The starting design was a nanobody directed at the C-terminal domain of a Paenibacillus transcriptional regulatory protein. All structures and binding outcomes here are predictions from modelled interfaces, not measurements.

Target sequence: MIQTSMMRREEPGDYLIIKLGEEVWFYESGYFIVRGAQRSFLTITEARLFHLFLQRPNERIFIEELIEHLERFSPCAFTEQNVYVHINRIRKKIEENPKQPRLLLNTRPGYLLSIEERGG

Starting design: EVQLVESGGGLVQPGGSLRLSCTTSTSIVGILLMGWYRQAPGKQRELVASIIGPGPTYYADSMKGRFTISRDNARNTVFLEMNNLTTEDTAVYYCNAFIIPRGQPIQEYWGQGTQVTVSS

Co-folded model of the target and the binder:
Amino acid sequence: MIQTSMMRREEPGDYLIIKLGEEVWFYESGYFIVRGAQRSFLTITEARLFHLFLQRPNERIFIEELIEHLERFSPCAFTEQNVYVHINRIRKKIEENPKQPRLLLNTRPGYLLSIEERGG
Amino acid sequence: EVQLVESGGGLVQPGGSLRLSCTTSTSIVGILLMGWYRQAPGKQRELVASIIGPGPTYYADSMKGRFTISRDNARNTVFLEMNNLTTEDTAVYYCNAFIIPRGQPIQEYWGQGTQVTVSS
Repeated sequence: MIQTSMMRREEPGDYLIIKLGEEVWFYESGYFIVRGAQRSFLTITEARLFHLFLQRPNERIFIEELIEHLERFSPCAFTEQNVYVHINRIRKKIEENPKQPRLLLNTRPGYLLSIEERGG
Repeated sequence: EVQLVESGGGLVQPGGSLRLSCTTSTSIVGILLMGWYRQAPGKQRELVASIIGPGPTYYADSMKGRFTISRDNARNTVFLEMNNLTTEDTAVYYCNAFIIPRGQPIQEYWGQGTQVTVSS
């Protein structure tokens, strides 16, 4: 099963773009999100966290894995609360209603990025 | 220096049609998102339509069915075909783009605007 829909990389000027949902698009190279009429950018930390979800779409990622991933890029220790804060910030950018997410979901324990996959 | 060059505005009678165009004027690495906004006197600038790199389009609800956005990838040009125009469509129309200039990070650019006037 195709895991994620990705725009092909071509000549200079082409950029990897990922469909997250209806009217929700993510440009990986610029950390740029287009959601309907809204435009926003992920911070570096948000992008690092989100990249892990994009590598494993529709799979639960345990909180400990998310912490370990962030700590590869920073000498700081991260907590579950730190991850929650970043998850919430990402939700504010990609979800129509961050308090009732449909893309970046809670799964106990951990989180899951639920995105539509292309059929083979 | 990146510049957006608009054309096609003017005076038209109610029920008429206009085609706006917007072209980038210089060397760029890539264009991620292009679109049109408008601003009527005394009102806030509002999104009319946008188009992302692979071709998905978005329209504000009030424009659906009357306006069509399209893109000529070879010429880095975006078009807005406006049909069944009414006096409520009178505004300055602005081209907007998120572009990666050579040697620089992604940035948002605006054209100078082109006046569309719908009047008997």

Residues are numbered sequentially along each chain, without an antibody numbering scheme. The nanobody sat across several target strands and their neighbouring loops. CDR1 lay against the target's Tyr15, Tyr27, Phe32, Val34 and Arg39, CDR2 reached from Ile17 and Trp25 to the Gly36–Ala37 loop, and CDR3 covered Tyr15, Phe32, Arg39 and Phe41. Each mutant was compared with the parent sequence, meaning the best design up to that point.

## Mutant 1: Ser50Thr and Phe98Met

The binder's Ser50 (CDR2) hydrogen-bonded to target Arg39, and its Phe98 (CDR3) packed against target Phe32, Arg39 and Phe41. Much weaker binding was computed for the pair, and no reliable pose emerged. Threonine might have crowded the hydrogen bond, or methionine filled the ring's space poorly.

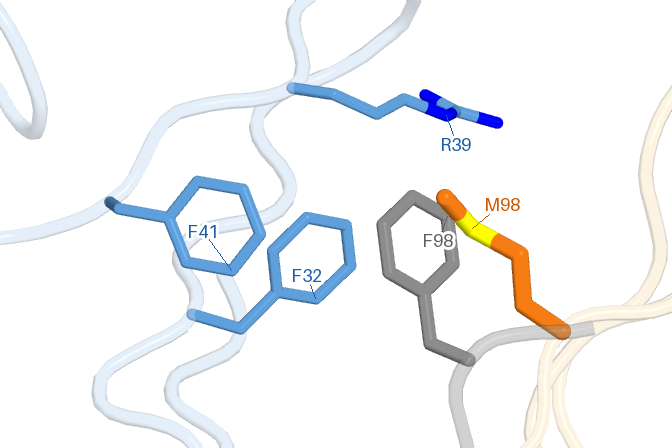
Phe98Met beside target Phe32, Arg39 and Phe41, with the old side chain gray, the new one orange and target residues blue. In every panel, a dashed line is a polar contact in that particular model; the discussion ignores those that don't recur across predictions.

## Mutant 2: Leu33Thr

Leu33, in the binder's CDR1, rested on target Phe32, Val34 and Arg39. For the Leu33Thr variant, the interface was predicted to bind far worse, and its placement became uncertain. Shorter and more polar, threonine probably left this largely hydrophobic patch uncovered.

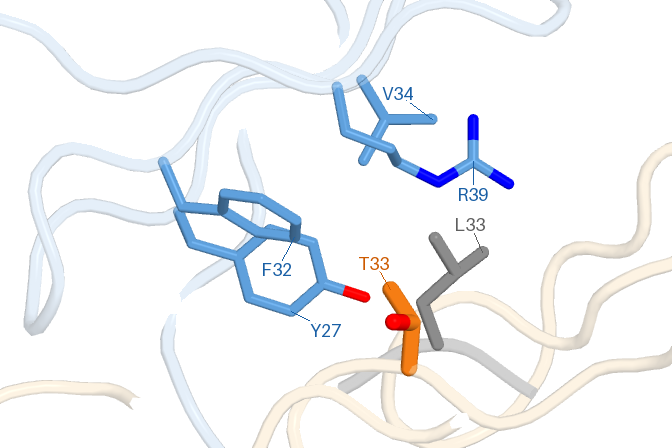
Leu33Thr with target Tyr27, Phe32, Val34 and Arg39.

## Mutant 3: Phe98Arg and Ile100Ala

In CDR3, Phe98 met target Phe32, Arg39 and Phe41, while Ile100 leaned on target Tyr15. With both replacements, predicted engagement was severely impaired, leaving no dependable model of the complex. A positive charge near Arg39 and lost packing on Tyr15 were both plausible causes.

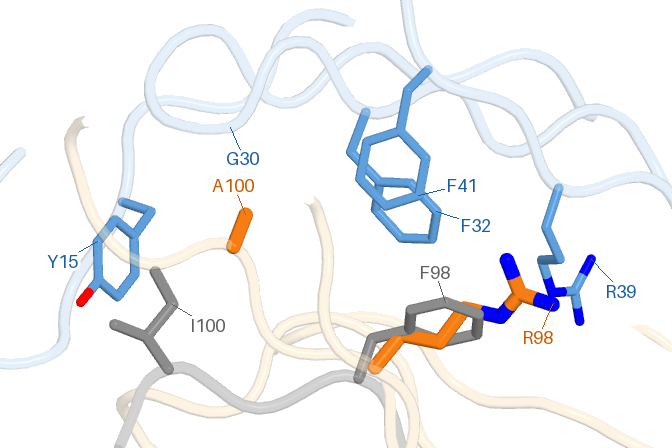
Phe98Arg and Ile100Ala laid onto the parent's pose, with target Tyr15, Phe32, Arg39 and Phe41.

## Mutant 4: Tyr58Gly

The binder's Tyr58 (CDR2) lay against the target loop residues Glu23, Gly36 and Ala37. Predicted affinity was greatly diminished versus the parent sequence, and the binder found no convincing position. Glycine removed the broad ring that probably anchored this end of the interface, and may also have loosened the backbone.

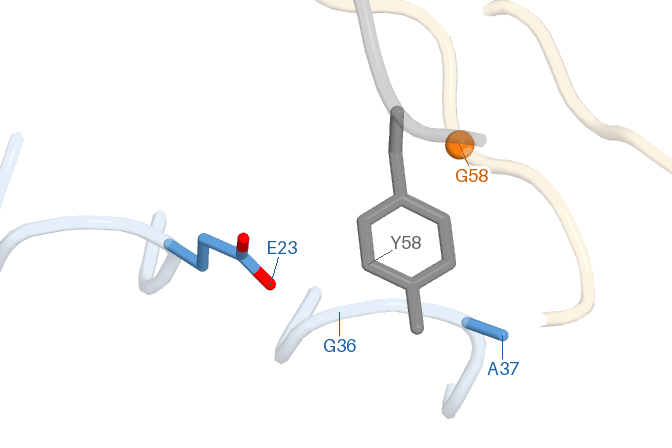
Tyr58Gly with target Glu23, Gly36 and Ala37.

## Mutant 5: Phe98Lys

This replacement alone exchanged the ring touching target Phe32, Arg39 and Phe41 for a flexible, charged chain. The nanobody ended up a far weaker binder in the prediction, without a settled pose. Lysine presumably could not reproduce the aromatic packing, and Arg39 may have repelled it.

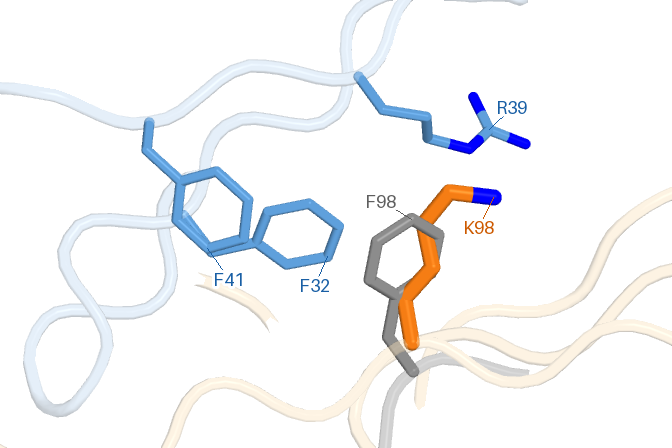
Phe98Lys laid onto the parent's pose, with target Phe32, Arg39 and Phe41.

## Mutant 6: Leu33Lys and Ile106Val

Binder Leu33 covered target Phe32, Val34 and Arg39, and Ile106 (CDR3) contacted target Phe32 and Phe41. Computed binding was much weaker, and the complex could not be modelled reliably. Lysine likely suited the nonpolar patch poorly, although valine's shorter reach could also have contributed.

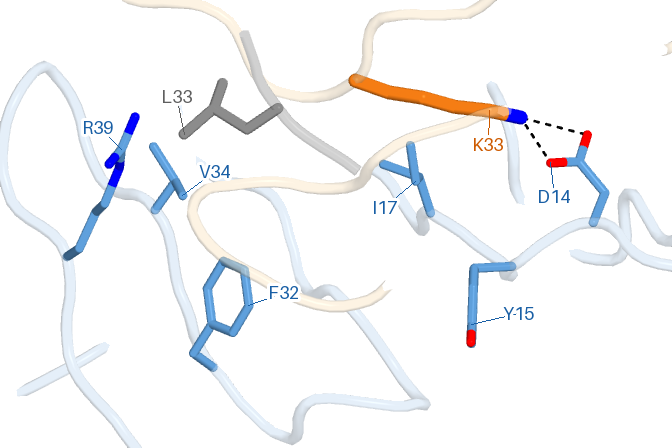
Leu33Lys with target residues including Phe32, Val34 and Arg39.

## Mutant 7: Val29Asn and Gly30Asn

In the binder's CDR1, Val29 grazed target Gly13, Asp14 and Tyr15, and Gly30 only brushed Tyr15. The variant was predicted to bind about the same, so the parent sequence stayed. Both asparagines made only glancing contact with Tyr15, suggesting a rim where small polar side chains mattered little.

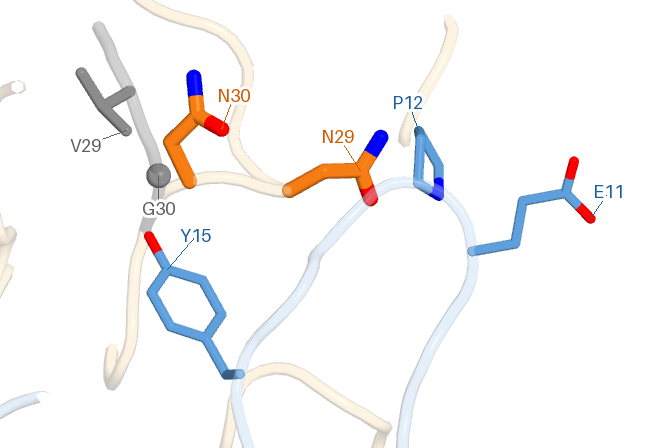
Val29Asn and Gly30Asn, with the old binder laid onto the new pose, near target Glu11, Pro12 and Tyr15.

## Mutant 8: Gly53Ala

The backbone of binder Gly53 (CDR2) hydrogen-bonded to target Tyr27. On taking alanine, the binder's expected engagement was badly impaired, and no trustworthy pose remained. The bond may have relied on a loop shape that glycine adopts most easily.

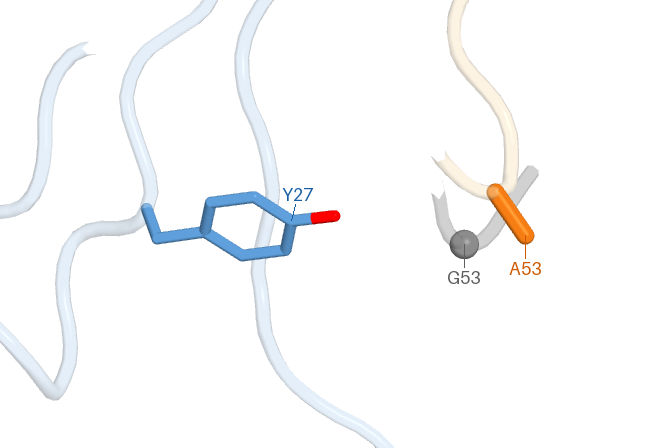
Gly53Ala laid onto the parent's pose, with target Tyr27.

## Mutant 9: Pro54Arg and Pro56Ile

These CDR2 prolines packed against the target, Pro54 on Ile17 and Pro56 on Trp25. Predicted affinity was diminished versus the parent sequence. Ile56 still met Trp25, but Arg54 left Ile17 and merely grazed target Met7, while binder Leu33 lost target Val34. The loop may have shifted without its prolines, though neither replacement was isolated.

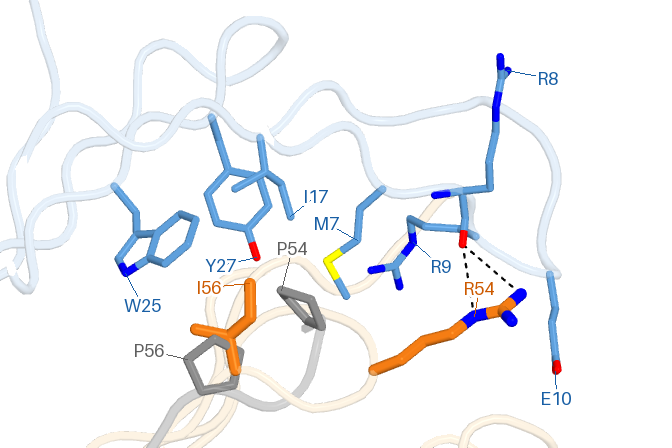
Pro54Arg and Pro56Ile with target residues including Met7, Ile17, Trp25 and Tyr27.

## Mutant 10: Phe98Met

Here methionine replaced the ring against target Phe32, Arg39 and Phe41, with binder Ser50 left intact. The result was a much weaker predicted binder with no credible placement. Phe98Met was therefore enough to account for mutant 1, and the position seemed to need a flat aromatic face as well as hydrophobicity.

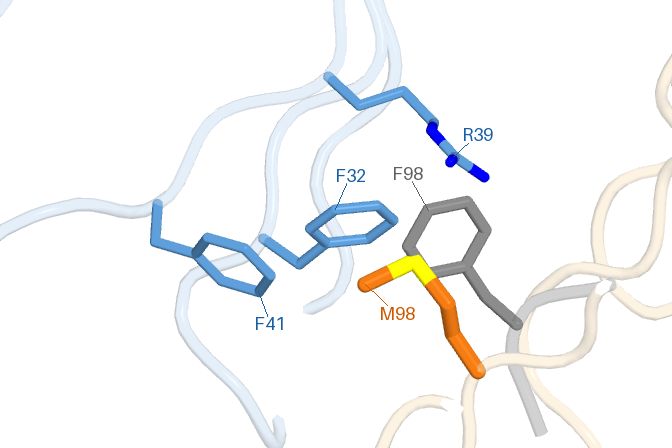
Phe98Met with target Phe32, Arg39 and Phe41.

## Mutant 11: Gly30Arg

The binder's Gly30 had only marginal contact with target Tyr15. Tighter binding was computed for Gly30Arg, which became the parent sequence. Arg30 packed against Tyr15, probably because its long chain and flat guanidinium group could cover a ring that glycine and asparagine only skimmed.

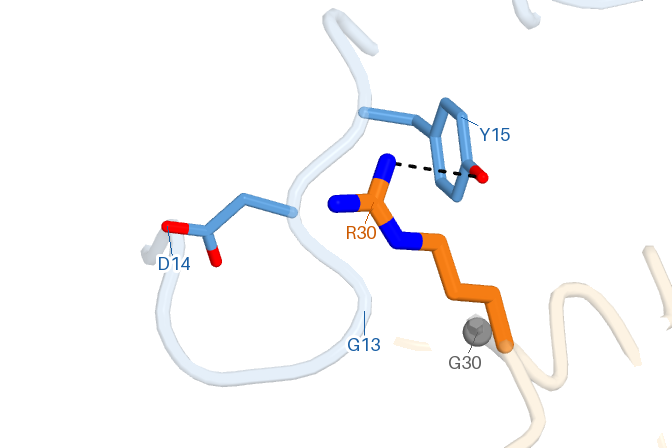
Gly30Arg with target Gly13, Asp14 and Tyr15.

## Mutant 12: Ile100Met and Pro101Arg

In the new parent's CDR3, Ile100 lightly touched target Tyr15 and Ser29, and Pro101 had no consistent contact. This variant's interface was predicted to bind better, and both replacements were carried forward. Met100 only brushed Ser29 and Arg101 made no lasting contact, but binder Ile106 gained packing on target Gly30. The loop may have settled differently, with neither replacement clearly responsible.

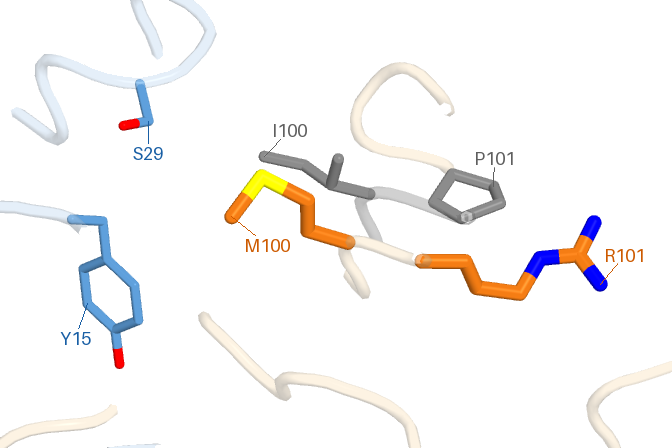
Ile100Met and Pro101Arg with target Tyr15 and Ser29.

## Mutant 13: Leu32Met and Ile52Arg

Binder Leu32 (CDR1) touched target Tyr15, Tyr27 and Phe32 and made a backbone hydrogen bond to Tyr27. Binder Ile52 (CDR2) sat among target Ile17, Trp25, Tyr27 and Val34. With the pair, modelled engagement was heavily impaired and the pose was unresolved. A charge in that hydrophobic cluster was a likely problem, though methionine's share was unknown.

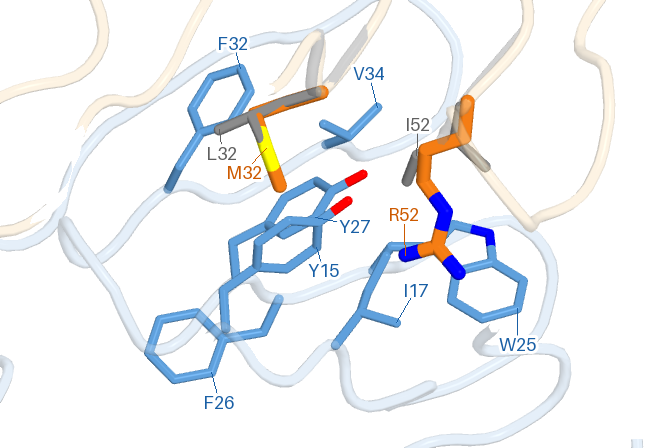
Leu32Met and Ile52Arg laid onto the parent's pose, with target residues including Ile17, Trp25, Tyr27 and Val34.

## Mutant 14: Pro54Gly and Phe98Leu

The binder's Pro54 rested on target Ile17, and its Phe98 on target Phe32, Arg39 and Phe41. Predicted affinity fell far below that of the parent sequence, with no reliable docking. Leucine lacked the aromatic face and glycine probably loosened CDR2, and either could have been responsible.

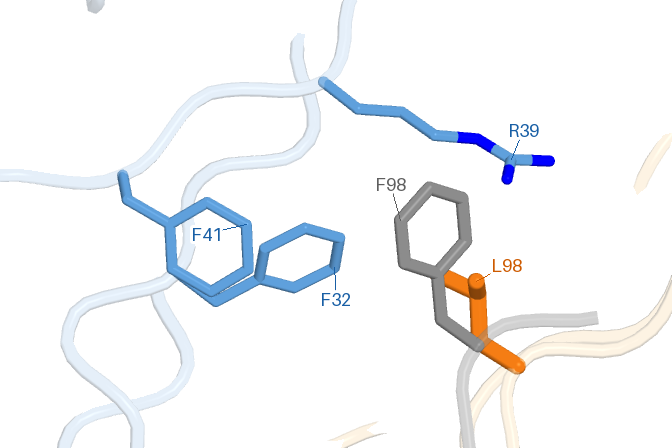
Phe98Leu with target Phe32, Arg39 and Phe41.

## Mutant 15: Ile28Asp and Pro56Ala

Binder Ile28 (CDR1) made no persistent target contact, while Pro56 lay on target Trp25. The nanobody ended up a stronger predicted binder, and this mutant became the parent sequence. Asp28 stayed clear of the target and Ala56 kept the Trp25 contact. Binder Met100 gained packing on target Tyr15, while binder Leu32 lost target Phe32. These shifts did not clearly explain the gain or assign it to either replacement.

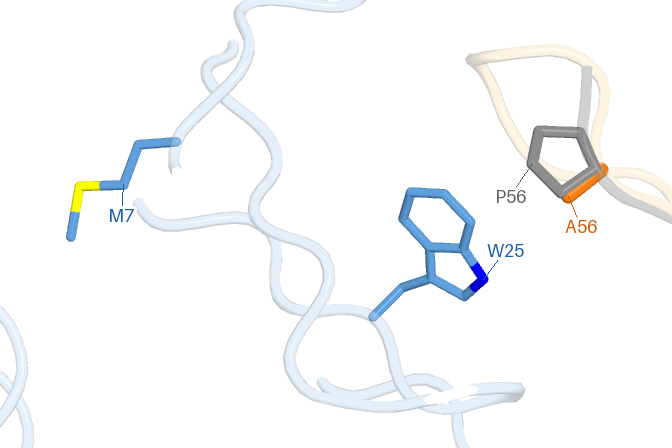
Pro56Ala with target Met7 and Trp25.

## Mutant 16: Phe98Ala and Ile106Glu

Binder Phe98 and Ile106 shared target Phe32 and Phe41, with Phe98 also reaching target Arg39 and Ile106 target Gly30. Far weaker binding was computed, and the models gave no firm pose. Removing the ring and adding a charge beside it probably stripped the target's phenylalanines of their nonpolar cover.

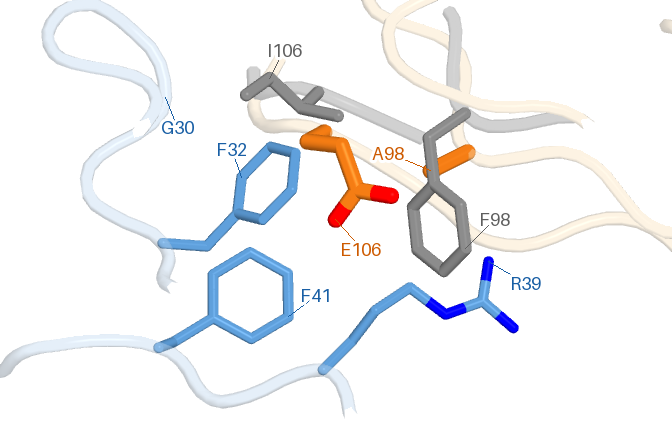
Phe98Ala and Ile106Glu with target Gly30, Phe32, Arg39 and Phe41.

## Mutant 17: Gly53Arg

The binder's Gly53 contributed a backbone hydrogen bond to target Tyr27. For the Gly53Arg variant, the interface was predicted to bind worse. Arg53 packed against target Glu10 and Trp25 and formed a salt bridge with Glu10, but the Tyr27 bond disappeared. Binder Ile52, Pro54 and Met100 also lost target Tyr27, Ile17 and Ser29, respectively. The new contacts may have partly offset a disturbed loop, which would explain why arginine cost less than alanine.

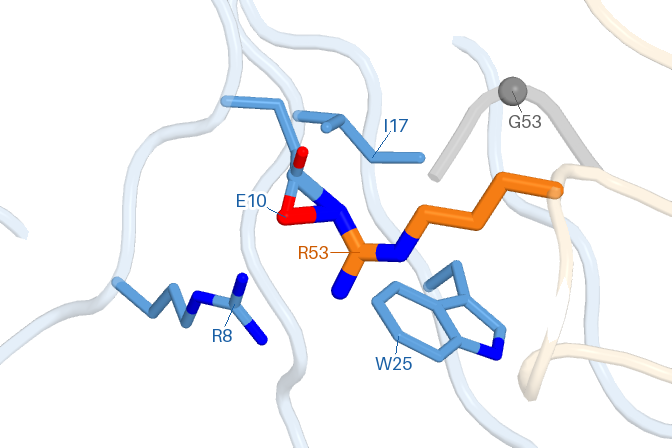
Gly53Arg, with the old binder laid onto the new pose, near target Arg8, Glu10, Ile17 and Trp25.

## Mutant 18: Leu32Ile and Tyr58Arg

Binder Leu32 packed against target Tyr27 and bonded to it through the backbone, while Tyr58 covered target Glu23, Gly36 and Ala37. With both replacements, expected engagement was sharply impaired and the binder could not be placed with confidence. Arginine may have been a poor substitute for the ring despite nearby Glu23, and isoleucine's branching may have disturbed CDR1.

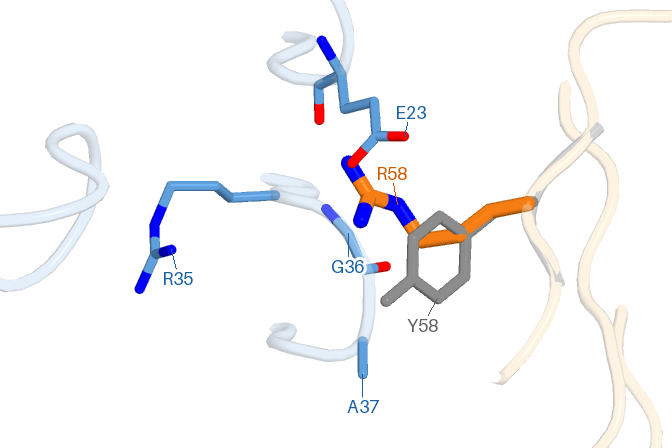
Tyr58Arg laid onto the parent's pose, with target Glu23, Arg35, Gly36 and Ala37.

## Mutant 19: Leu32Tyr and Ile52Val

Binder Leu32 and Ile52 both met target Tyr27, and Ile52 also touched target Ile17, Trp25 and Val34. Predicted affinity was diminished versus the parent sequence. Tyr32 kept the Tyr27 contacts, reached target Phe32 and hydrogen-bonded to target Ser29, and binder Ile31 gained a backbone bond to target Tyr15. However, Val52 lost Ile17 and Tyr27, and binder Met100 lost Tyr15 and Ser29. The lost packing apparently outweighed the added bonds.

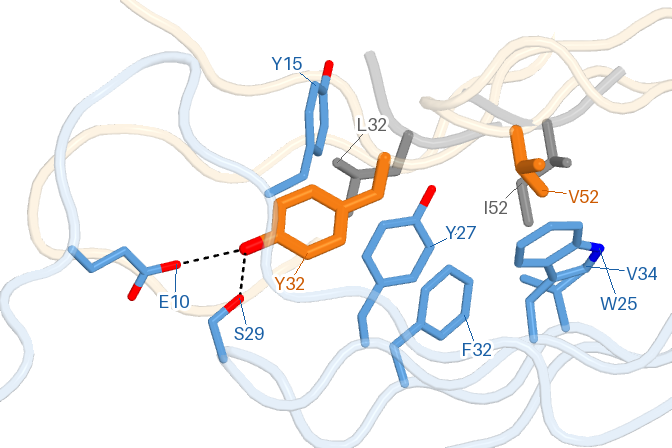
Leu32Tyr and Ile52Val with target residues including Tyr15, Trp25, Tyr27, Ser29, Phe32 and Val34.

## The resulting design

The best design overall was mutant 15, carrying Ile28Asp, Gly30Arg, Pro56Ala, Ile100Met and Pro101Arg. It was predicted to bind far better than the starting design, with a confidently modelled interface.

Final sequence: EVQLVESGGGLVQPGGSLRLSCTTSTSDVRILLMGWYRQAPGKQRELVASIIGPGATYYADSMKGRFTISRDNARNTVFLEMNNLTTEDTAVYYCNAFIMRRGQPIQEYWGQGTQVTVSS

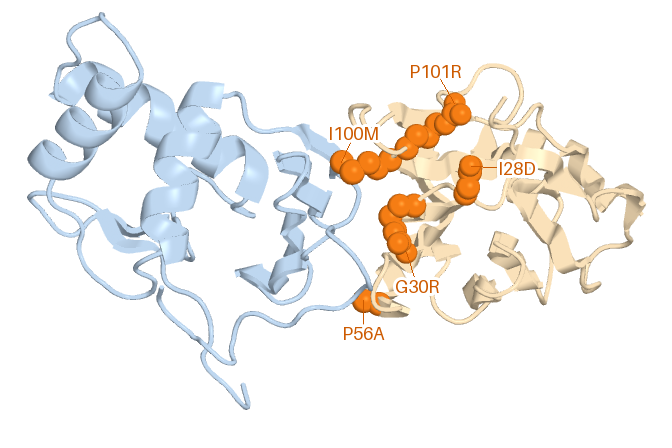
The whole final complex, with the target pale blue, the binder pale orange and side chains that differ from the start as orange spheres.

## What this target wants

The predictions favored a nonpolar and aromatic core over the target's strands. Single replacements supported keeping binder Phe98 against target Phe32, Arg39 and Phe41, Leu33 against target Phe32, Val34 and Arg39, and Tyr58 against the target's Gly36–Ala37 loop. They also favored glycine at binder position 53, bonded through its backbone to target Tyr27. The case for binder Leu32, Ser50, Ile52, Pro54 and Ile106 was less direct, resting on their contacts and on paired replacements.

Predicted gains came at the edges. A long arginine at binder position 30 suited target Tyr15, while alanine at 56 and methionine at 100, each introduced with another replacement, were compatible with better binding. The predictions argued against shrinking core side chains, putting charges on the hydrophobic patches, or trading established packing for a new salt bridge or hydrogen bond.